Target, an ACB domain-containing protein from Leeuwenhoekiella: MTKEQLDKEFKAAYEKASATTQALPQDIQLLLYAYYKQGNHKSKIIPIETIKENDLRSAFKYNALIQIKGLSATEAKKEYIKLVAQHIP

Starting binder, a nanobody: QVQLVESGGGLVQAGGSLRLSCAASGFTIAFDNMRWYRQAPGKEREWVAAIDDITGKTYYADSVKGRFTISRDNAKNTVYLQMNSLKPEDTAVYYCNVAPDPYFLNRDDYWGQGTQVTVSA

Structure prediction before any mutation:
């Protein structure tokens, strides 16, 4: 599979996930967020001290990014596509 | 509690520049999509610029492309709008906005109180 074909499938998965009205479990939403960010080469480590105290939303997003930080952008795109297909028919 | 406070507005002659600031509290801007809107008297509020939390990519309305730049400083939890080559048509109240979160917990959007920008001919 070429990079061009992977990027096309990744964009299509994003558009499908963005259009859905289906309620998704929170852990799936966090993984979709993390894989999408990692796939776009923007998963820079944000210092934990910038997260405001009691900002649980940001803390969960931070933790999701840390859990998958070892993936390449290519691997993250593939995981995103797979997760969308599994949960958003 | 989410709060957005805009500053930096004022009166400027056409061709001039202003830099708007939006200080955020109650959330971390690094994980949210931040946007600028504006509303001229008697007009509907219109979108001006956005910065995506995931990609960091910036987006602009056609009317401001090449003249305005959105940026952020995550350490200061602040979003900026650099406005250059200002025109009288840019006269408006400028609002900072955090988008609803489409990924997690479906948080509603929030708006600041706005800052007035007036561009004289």
């Amino acid at each position: 599979m070429t990079k061009e074909q992977l990027d096309k499938e990744f964009k299509a998965a994003y558009e499908k996930a963005s259009a859905t009205t289906q309620a998704l479990p929170q852990d799936i939403q966090l993984l979709l967020y993390a894989y999408y960010k990692q796939g776009n080469h923007k998963s820079k480590i944000i210092p934990i001290e910038t997260i405001k105290e009691n900002d649980l939303r940001s803390a969960f997003k931070y933790n999701a990014l840390i859990q998958i930080k070892g993936l390449s952008a290519t691997e993250a795109k593939k995981e995103y596509i797979k997760l969308v297909a599994q949960h958003i028919p | 509690q989410v709060q957005l406070v805009e500053s930096g507005g004022g009166l400027v002659q056409a061709g001039g520049s202003l830099r708007l600031s939006c200080a955020a509290s109650g959330f971390t801007i690094a994980f949210d999509n931040m946007r600028w809107y504006r509303q001229a008297p008697g007009k509907e509020r219109e979108w001006v610029a956005a910065i995506d939390d995931i990609t960091g990519k910036t987006y602009y309305a056609d009317s401001v492309k090449g003249r305005f730049t959105i940026s952020r400083d995550n350490a200061k939890n602040t979003v900026y709008l650099q406005m250059n080559s200002l025109k009288p048509e840019d006269t408006a109240v400028y609002y900072c906005n955090v988008a609803p979160d489409p990924y997690f917990l479906n948080r509603d959007d929030y708006w600041g109180q706005g800052t007035q920008v007036t561009v004289s001919a």

The site is mostly helical. It combines basic target residues (K37, K42, K44, R57, K61) with nonpolar and aromatic ones (L30, Y33, I46, I51, F60, Y62, L65), and the nanobody meets it with all three binding loops, CDR1 to CDR3. Residues are numbered sequentially along each chain, not by an antibody scheme. All structures and binding outcomes here are computed predictions, and none comes from an experiment.

## Design 1

Q: Binder T55 in CDR2 grazes target K42, while R107 in CDR3 lies against the like-charged target R57. What does T55→G/R107→S do?

A: It ranks lower than the start, which is retained. No reliable pose emerges. Any relief from repulsion may be outweighed by lost packing or a looser CDR2.

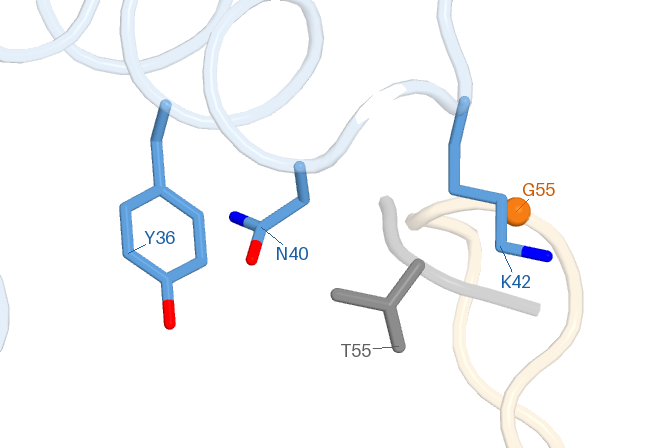
T55→G on the earlier pose near target Y36, N40 and K42, with the old side chain gray, the new orange and target residues blue. Only one of the repeated predictions is pictured each time, with dashes for its possible hydrogen bonds; some don't hold up in repeat predictions, and the text doesn't count them.

## Design 2

Q: Binder F104 in CDR3 rests on target Q26, L30, R57 and F60. How does F104→L fare?

A: The ranking is about level, and F104 stays. Leucine touches target L30, R57 and K61, and its backbone hydrogen-bonds to Q29, suggesting that an aromatic ring is optional here.

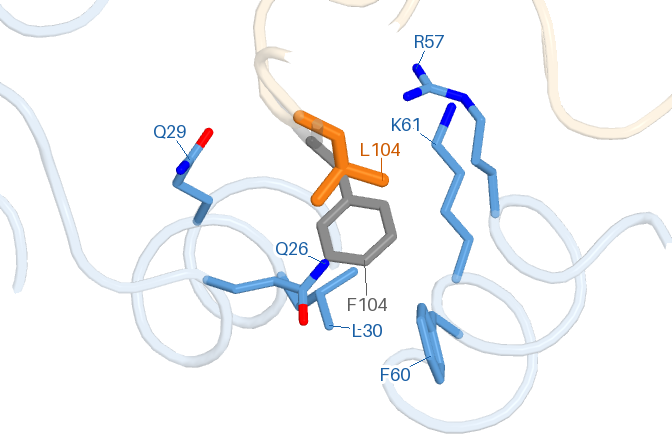
F104→L among target Q26, Q29, L30, R57, F60 and K61.

## Design 3

Q: Binder T55 brushes target K42, and P102 in CDR3 has no steady partner. What follows from T55→D/P102→R?

A: The modelled interaction gets much stronger, and both replacements carry forward. Binder D55 lies against target K42, while R102 only grazes target Q29. Binder D52 gains a salt bridge to K42, and I54 meets target K44. Added negative charge plausibly suits these lysines, though neither replacement is tested alone.

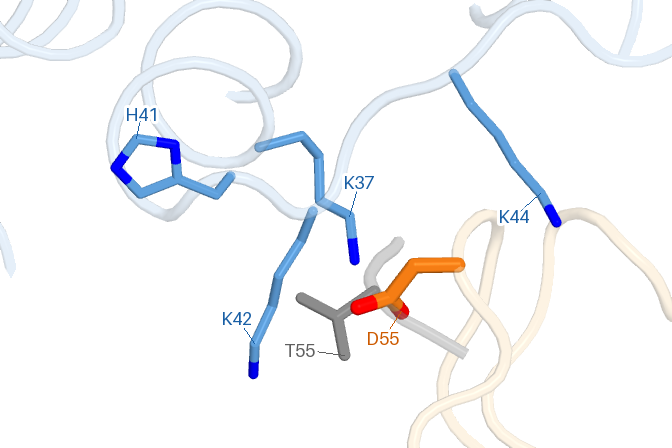
T55→D near target K37, K42 and K44, with the old binder laid onto the new pose.

## Design 4

Q: Binder F31 in CDR1 nestles among target I46, I51, S58, K61 and Y62. D101 in CDR3 forms salt bridges with target R57 and K61. What about F31→I/D101→T?

A: It comes out far behind in the prediction and is dropped. There is no dependable pose; losing the ring, the charge or both could be responsible.

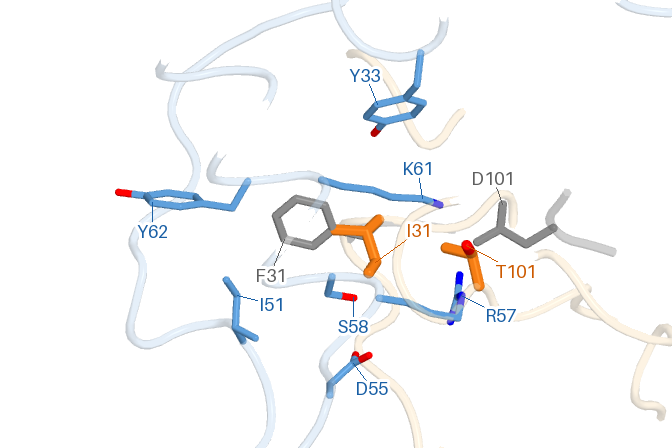
F31→I/D101→T on the earlier pose, near target I51, R57, K61 and Y62.

## Design 5

Q: Binder A30 in CDR1 lightly touches target I46 and T50. How does A30→N compare?

A: The calculation strongly disfavors it, so alanine stays. The binder cannot be placed with confidence, perhaps because a larger, polar side chain fits poorly beside target I46.

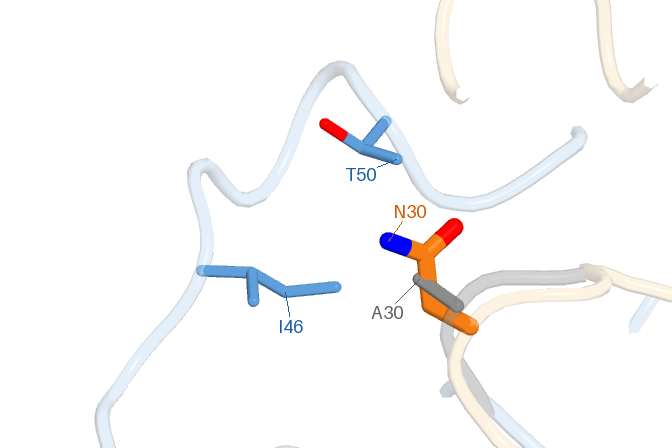
A30→N beside target I46 and T50.

## Design 6

Q: Binder I54 in CDR2 contacts target K37, S43, K44, I46 and L65. What does I54→V do?

A: It ranks higher and becomes the best design so far. Valine keeps those contacts except I46, and binder N74 leaves target T50. Binder D55 gains a salt bridge to target K37, so trimming the side chain may let the loop settle into better charge pairing.

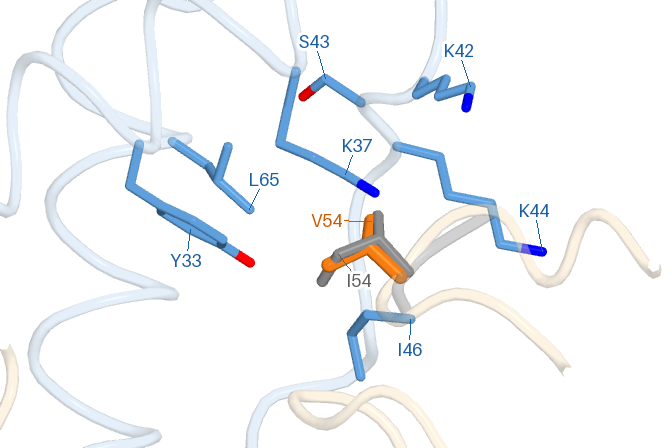
I54→V among target K37, S43, K44, I46 and L65.

## Design 7

Q: Binder D52 in CDR2 has a salt bridge to target K42, and R102 now touches and hydrogen-bonds to target Y14. What comes of D52→Q/R102→Q?

A: The modelled interaction hardly changes, and neither replacement is kept. Q52 hydrogen-bonds to target K42, possibly standing in for the salt bridge. Q102 has no steady contact, hinting that target Y14 contributes little.

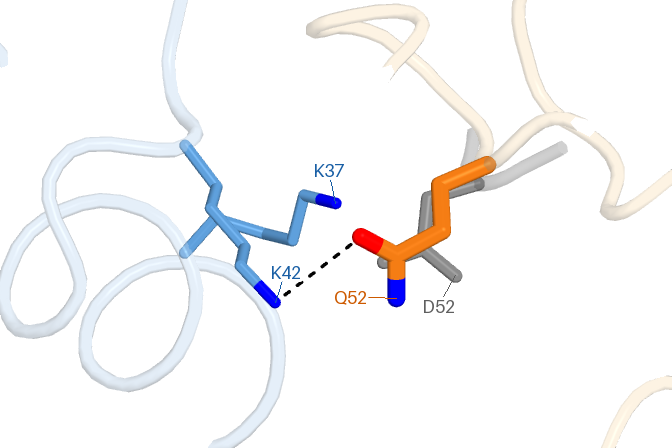
D52→Q near target K37 and K42.

## Design 8

Q: Binder F31 occupies the pocket around target I51 and Y62, and D52 pairs with target K42. How does F31→I/D52→F fare?

A: It ranks far lower and is discarded, with no trustworthy pose. Sharing F31→I with design 4 casts suspicion on that replacement, although phenylalanine at 52 also cannot form a salt bridge.

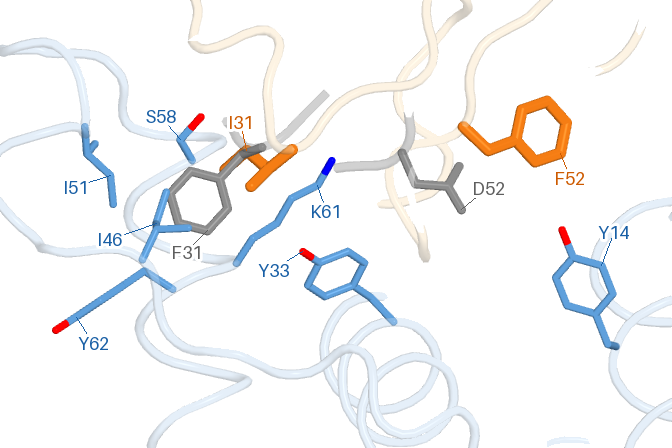
F31→I/D52→F with target I46, I51, K61 and Y62.

## Design 9

Q: Besides filling its pocket, binder F31 hydrogen-bonds through its backbone to target K61. What does F31→Y do?

A: The modelled interaction gets weaker, so F31 stays. Tyrosine keeps the same contacts, and binder A30 gains packing against target I46, so the contacts do not explain the loss. Burying a hydroxyl may cost more than it returns.

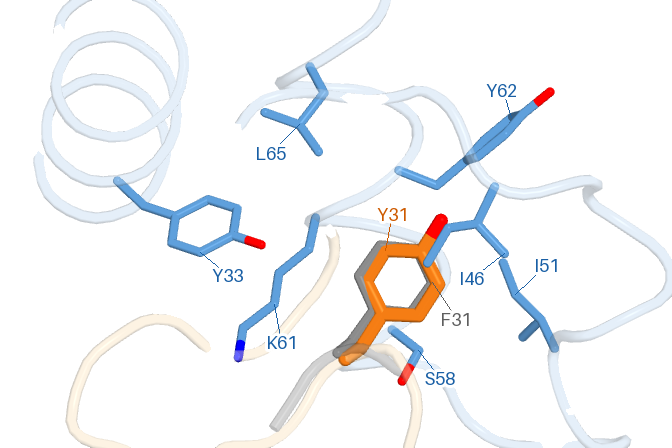
F31→Y among target I46, I51, S58, K61 and Y62.

## Design 10

Q: Binder V54 lies against target K37, S43, K44 and L65, while D101 bridges target R57 and K61. What about V54→S/D101→Q?

A: The pair is heavily disfavored by the calculation and set aside. No convincing pose is found. Serine offers less nonpolar surface and glutamine lacks the charge, and either could matter.

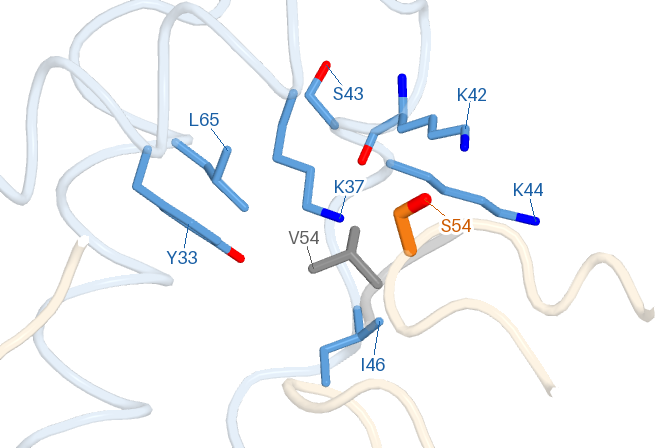
V54→S near target K37, S43, K44 and L65.

## Design 11

Q: Binder F31 sits by target I46, I51 and Y62, and R107 lies against target R57. How does F31→L/R107→N compare?

A: It falls far behind in the prediction and is not kept. The pose is uncertain. Leucine may fill the pocket less well than a flat ring, but R107 is also replaced in design 1, so its loss could contribute.

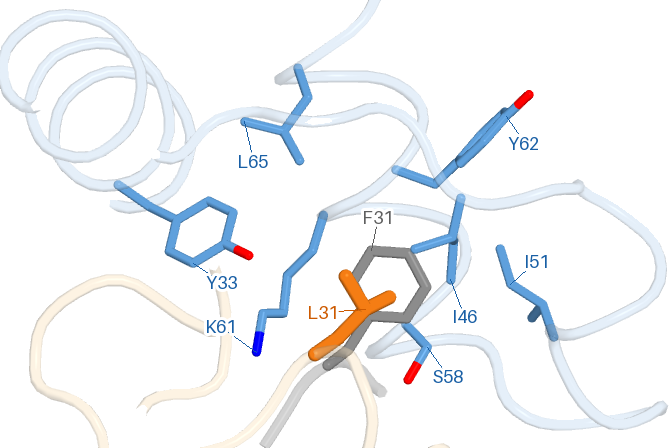
F31→L among target I46, I51, K61 and Y62.

## Design 12

Q: Binder A30 skims target I46 and T50, and V54 rests on target K37, S43, K44 and L65. What follows from A30→I/V54→I?

A: The modelled interaction gets much weaker, and both are dropped. I30 meets target I46, and I54 touches target K37, K44 and I46. Binder D55 loses its salt bridge to target K37, and binder Y59 its hydrogen bond to target K42. Crowding around I46 may displace CDR2.

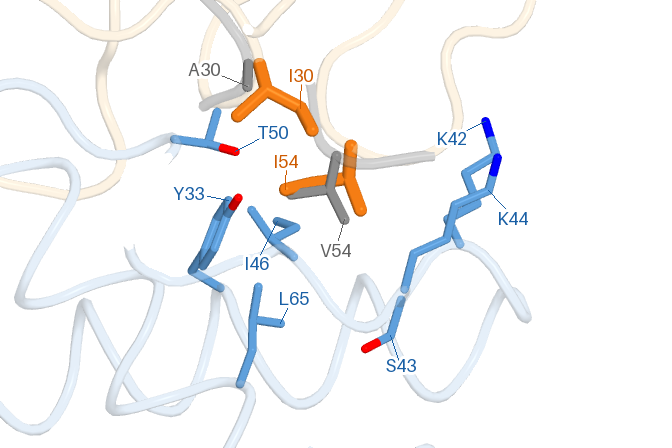
A30→I/V54→I near target K44, I46 and T50.

## Design 13

Q: Binder D55 pairs with target K37 and touches K42, while Y103 in CDR3 leans on target Y33. What does D55→E/Y103→K do?

A: It ranks lower, leaving the best design so far unchanged. E55 still touches target K42 but loses the salt bridge. K103 hydrogen-bonds to the backbone of target A17 and S18, and its own backbone to target Q29. These bonds apparently fail to repay the lost charge pair and aromatic packing.

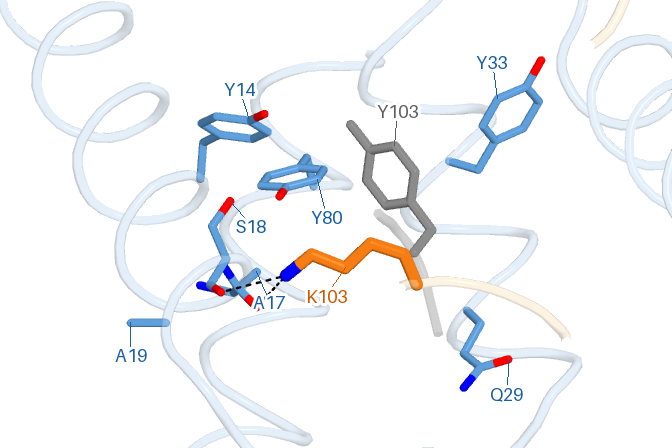
Y103→K near target A17, S18, Q29 and Y33.

## Design 14

Q: Binder V54 contacts target K37, S43, K44 and L65, and Y103 contacts target Y33. How does V54→L/Y103→L fare?

A: It comes out ahead in the prediction, and both leucines carry forward. L54 rests on target K37 and L65, and L103 on target Q29 and K61. Binder D55 switches its salt bridge from target K37 to K42, while binder D53 and Y59 lose hydrogen bonds. Better nonpolar fit at either position may outweigh those losses.

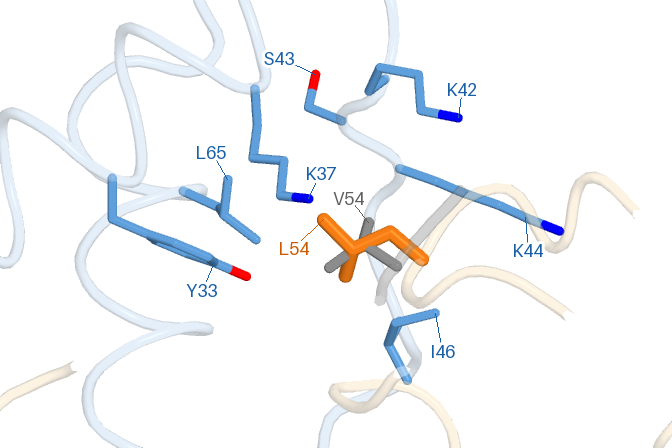
V54→L near target K37, K42 and L65.

## Design 15

Q: Binder F31 holds its pocket by target Y62, and F104 covers target Q26, L30 and F60. What about F31→Y/F104→M?

A: The calculation strongly disfavors it, and both phenylalanines stay. Y31 adds a hydrogen bond to the backbone of target I46, but M104 shifts to target Y33 and K61, and binder D101 loses packing against target R57. Vacating the F60 patch may compound the tyrosine penalty seen in design 9.

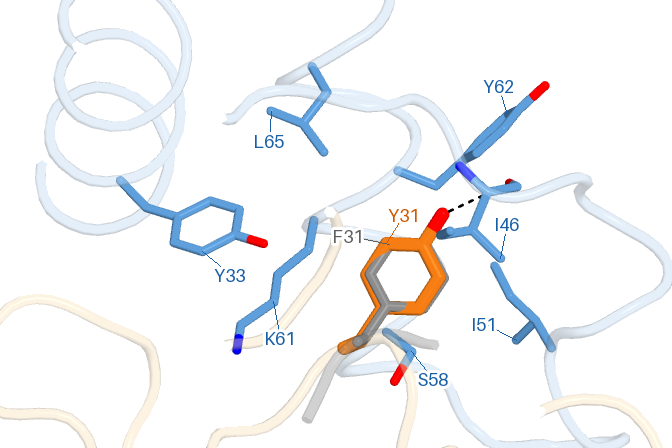
F31→Y beside target I46, I51, K61 and Y62.

## Design 16

Q: Binder D32 in CDR1 just reaches target K61, and N106 in CDR3 has no steady contact. What comes of D32→N/N106→G?

A: It ranks higher, and both replacements are kept. N32 has no lasting partner and G106 only brushes target R57, so contacts leave the gain unexplained. Glycine might ease the bend of CDR3.

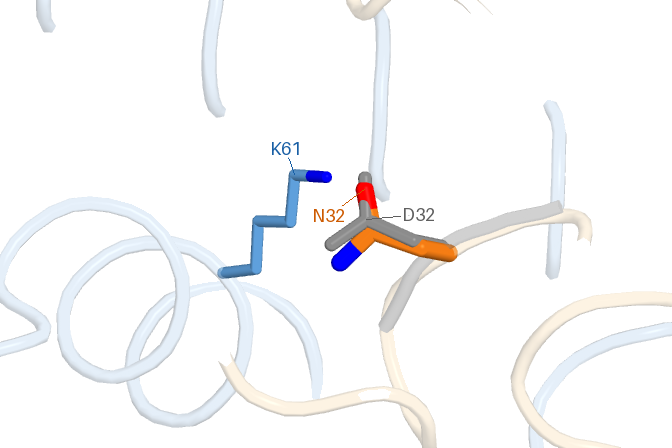
D32→N near target K61.

## Design 17

Q: Binder L54 lies against target K37 and L65. What does L54→I do?

A: The modelled interaction gets weaker, so leucine stays. Isoleucine trades target L65 for K44, and binder D55 loses its salt bridge to target K42. Since the two side chains are isomers, shape probably matters. As in designs 6 and 12, isoleucine here goes with poorer charge pairing next door.

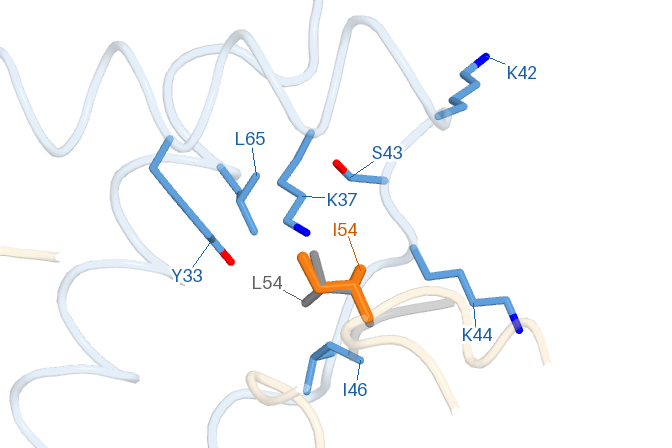
L54→I among target K37, K42, K44 and L65.

## Design 18

Q: In the binder's CDR2, D52 forms a salt bridge with target K42, which binder K57 grazes. How does D52→S/K57→V compare?

A: It comes out about even and is not adopted. Neither new residue holds a contact, and binder D55 also loses its bridge to target K42. Removing a positive charge near that lysine may offset removing a negative one.

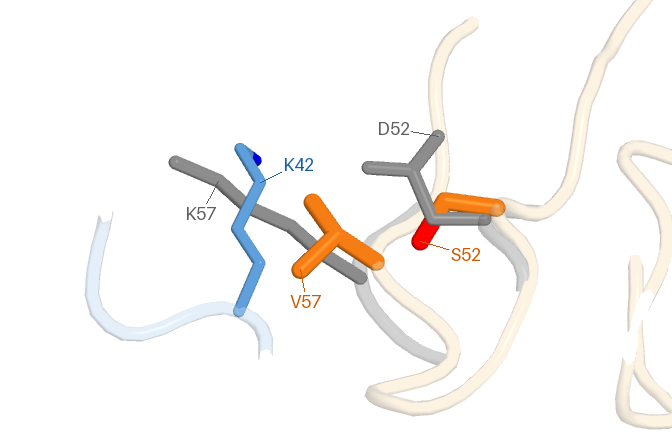
D52→S/K57→V near target K42.

## Design 19

Q: In CDR1, binder F27 skims target K52 and D55. Binder T28 touches target T50 and hydrogen-bonds to target D55 and the backbone of K52. What follows from F27→N/T28→E?

A: It ranks far lower and is dropped, with no reliable pose. Glutamate probably disrupts threonine's hydrogen bonds and repels target D55, although losing F27 could also unsettle the loop.

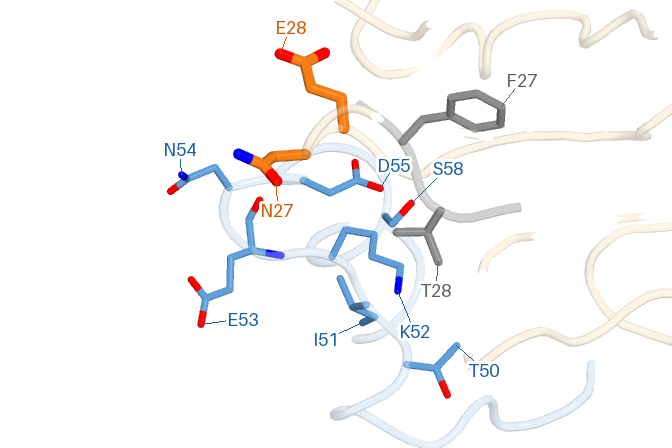
F27→N/T28→E on the earlier pose, near target T50, K52 and D55.

## What the predictions favor

The overall best is design 16: QVQLVESGGGLVQAGGSLRLSCAASGFTIAFNNMRWYRQAPGKEREWVAAIDDLDGKTYYADSVKGRFTISRDNAKNTVYLQMNSLKPEDTAVYYCNVAPDRLFLGRDDYWGQGTQVTVSA

It carries D32→N/I54→L/T55→D/P102→R/Y103→L/N106→G, ranks far higher than the start, and has a confidently predicted interface.

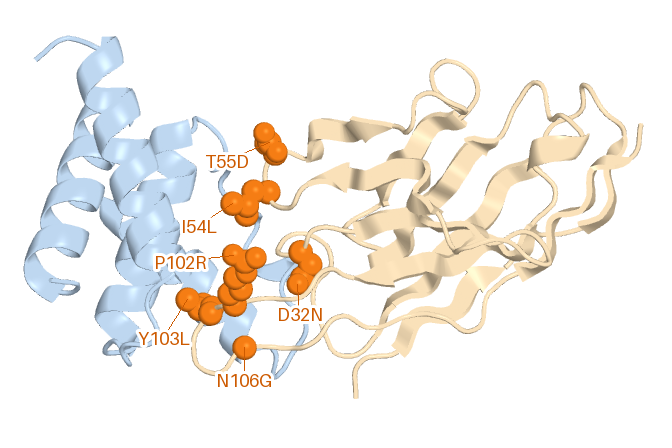
The final complex, with the target pale blue, the binder pale orange and side chains that differ from the start as orange spheres.

In the binder's CDR1, the predictions favor phenylalanine at 31, in the pocket of target I46, I51, S58, K61 and Y62. Beside it they favor a small alanine at 30 and a short hydrogen-bonding threonine at 28, facing target K52 and D55.

In CDR2 they favor acidic residues facing the target's lysines: binder D52 and D55 pair with target K42, and binder D53 with target K37. The charge at 52 appears negotiable, at least alongside other replacements. Position 54 suits a nonpolar side chain reaching target L65, with leucine and valine each ranking above isoleucine.

In CDR3 they favor binder D101 between target R57 and K61, with nonpolar residues at 103 and 104 against the target surface around Q29 and L30. Phenylalanine and leucine serve about equally at 104.

The clearest things to avoid, each tested alone, are asparagine at binder position 30, tyrosine at 31 and isoleucine at 54. Paired replacements also caution, less directly, against aliphatic residues at 31, isoleucine at 30, glutamate at 28 and removing the charge at 101.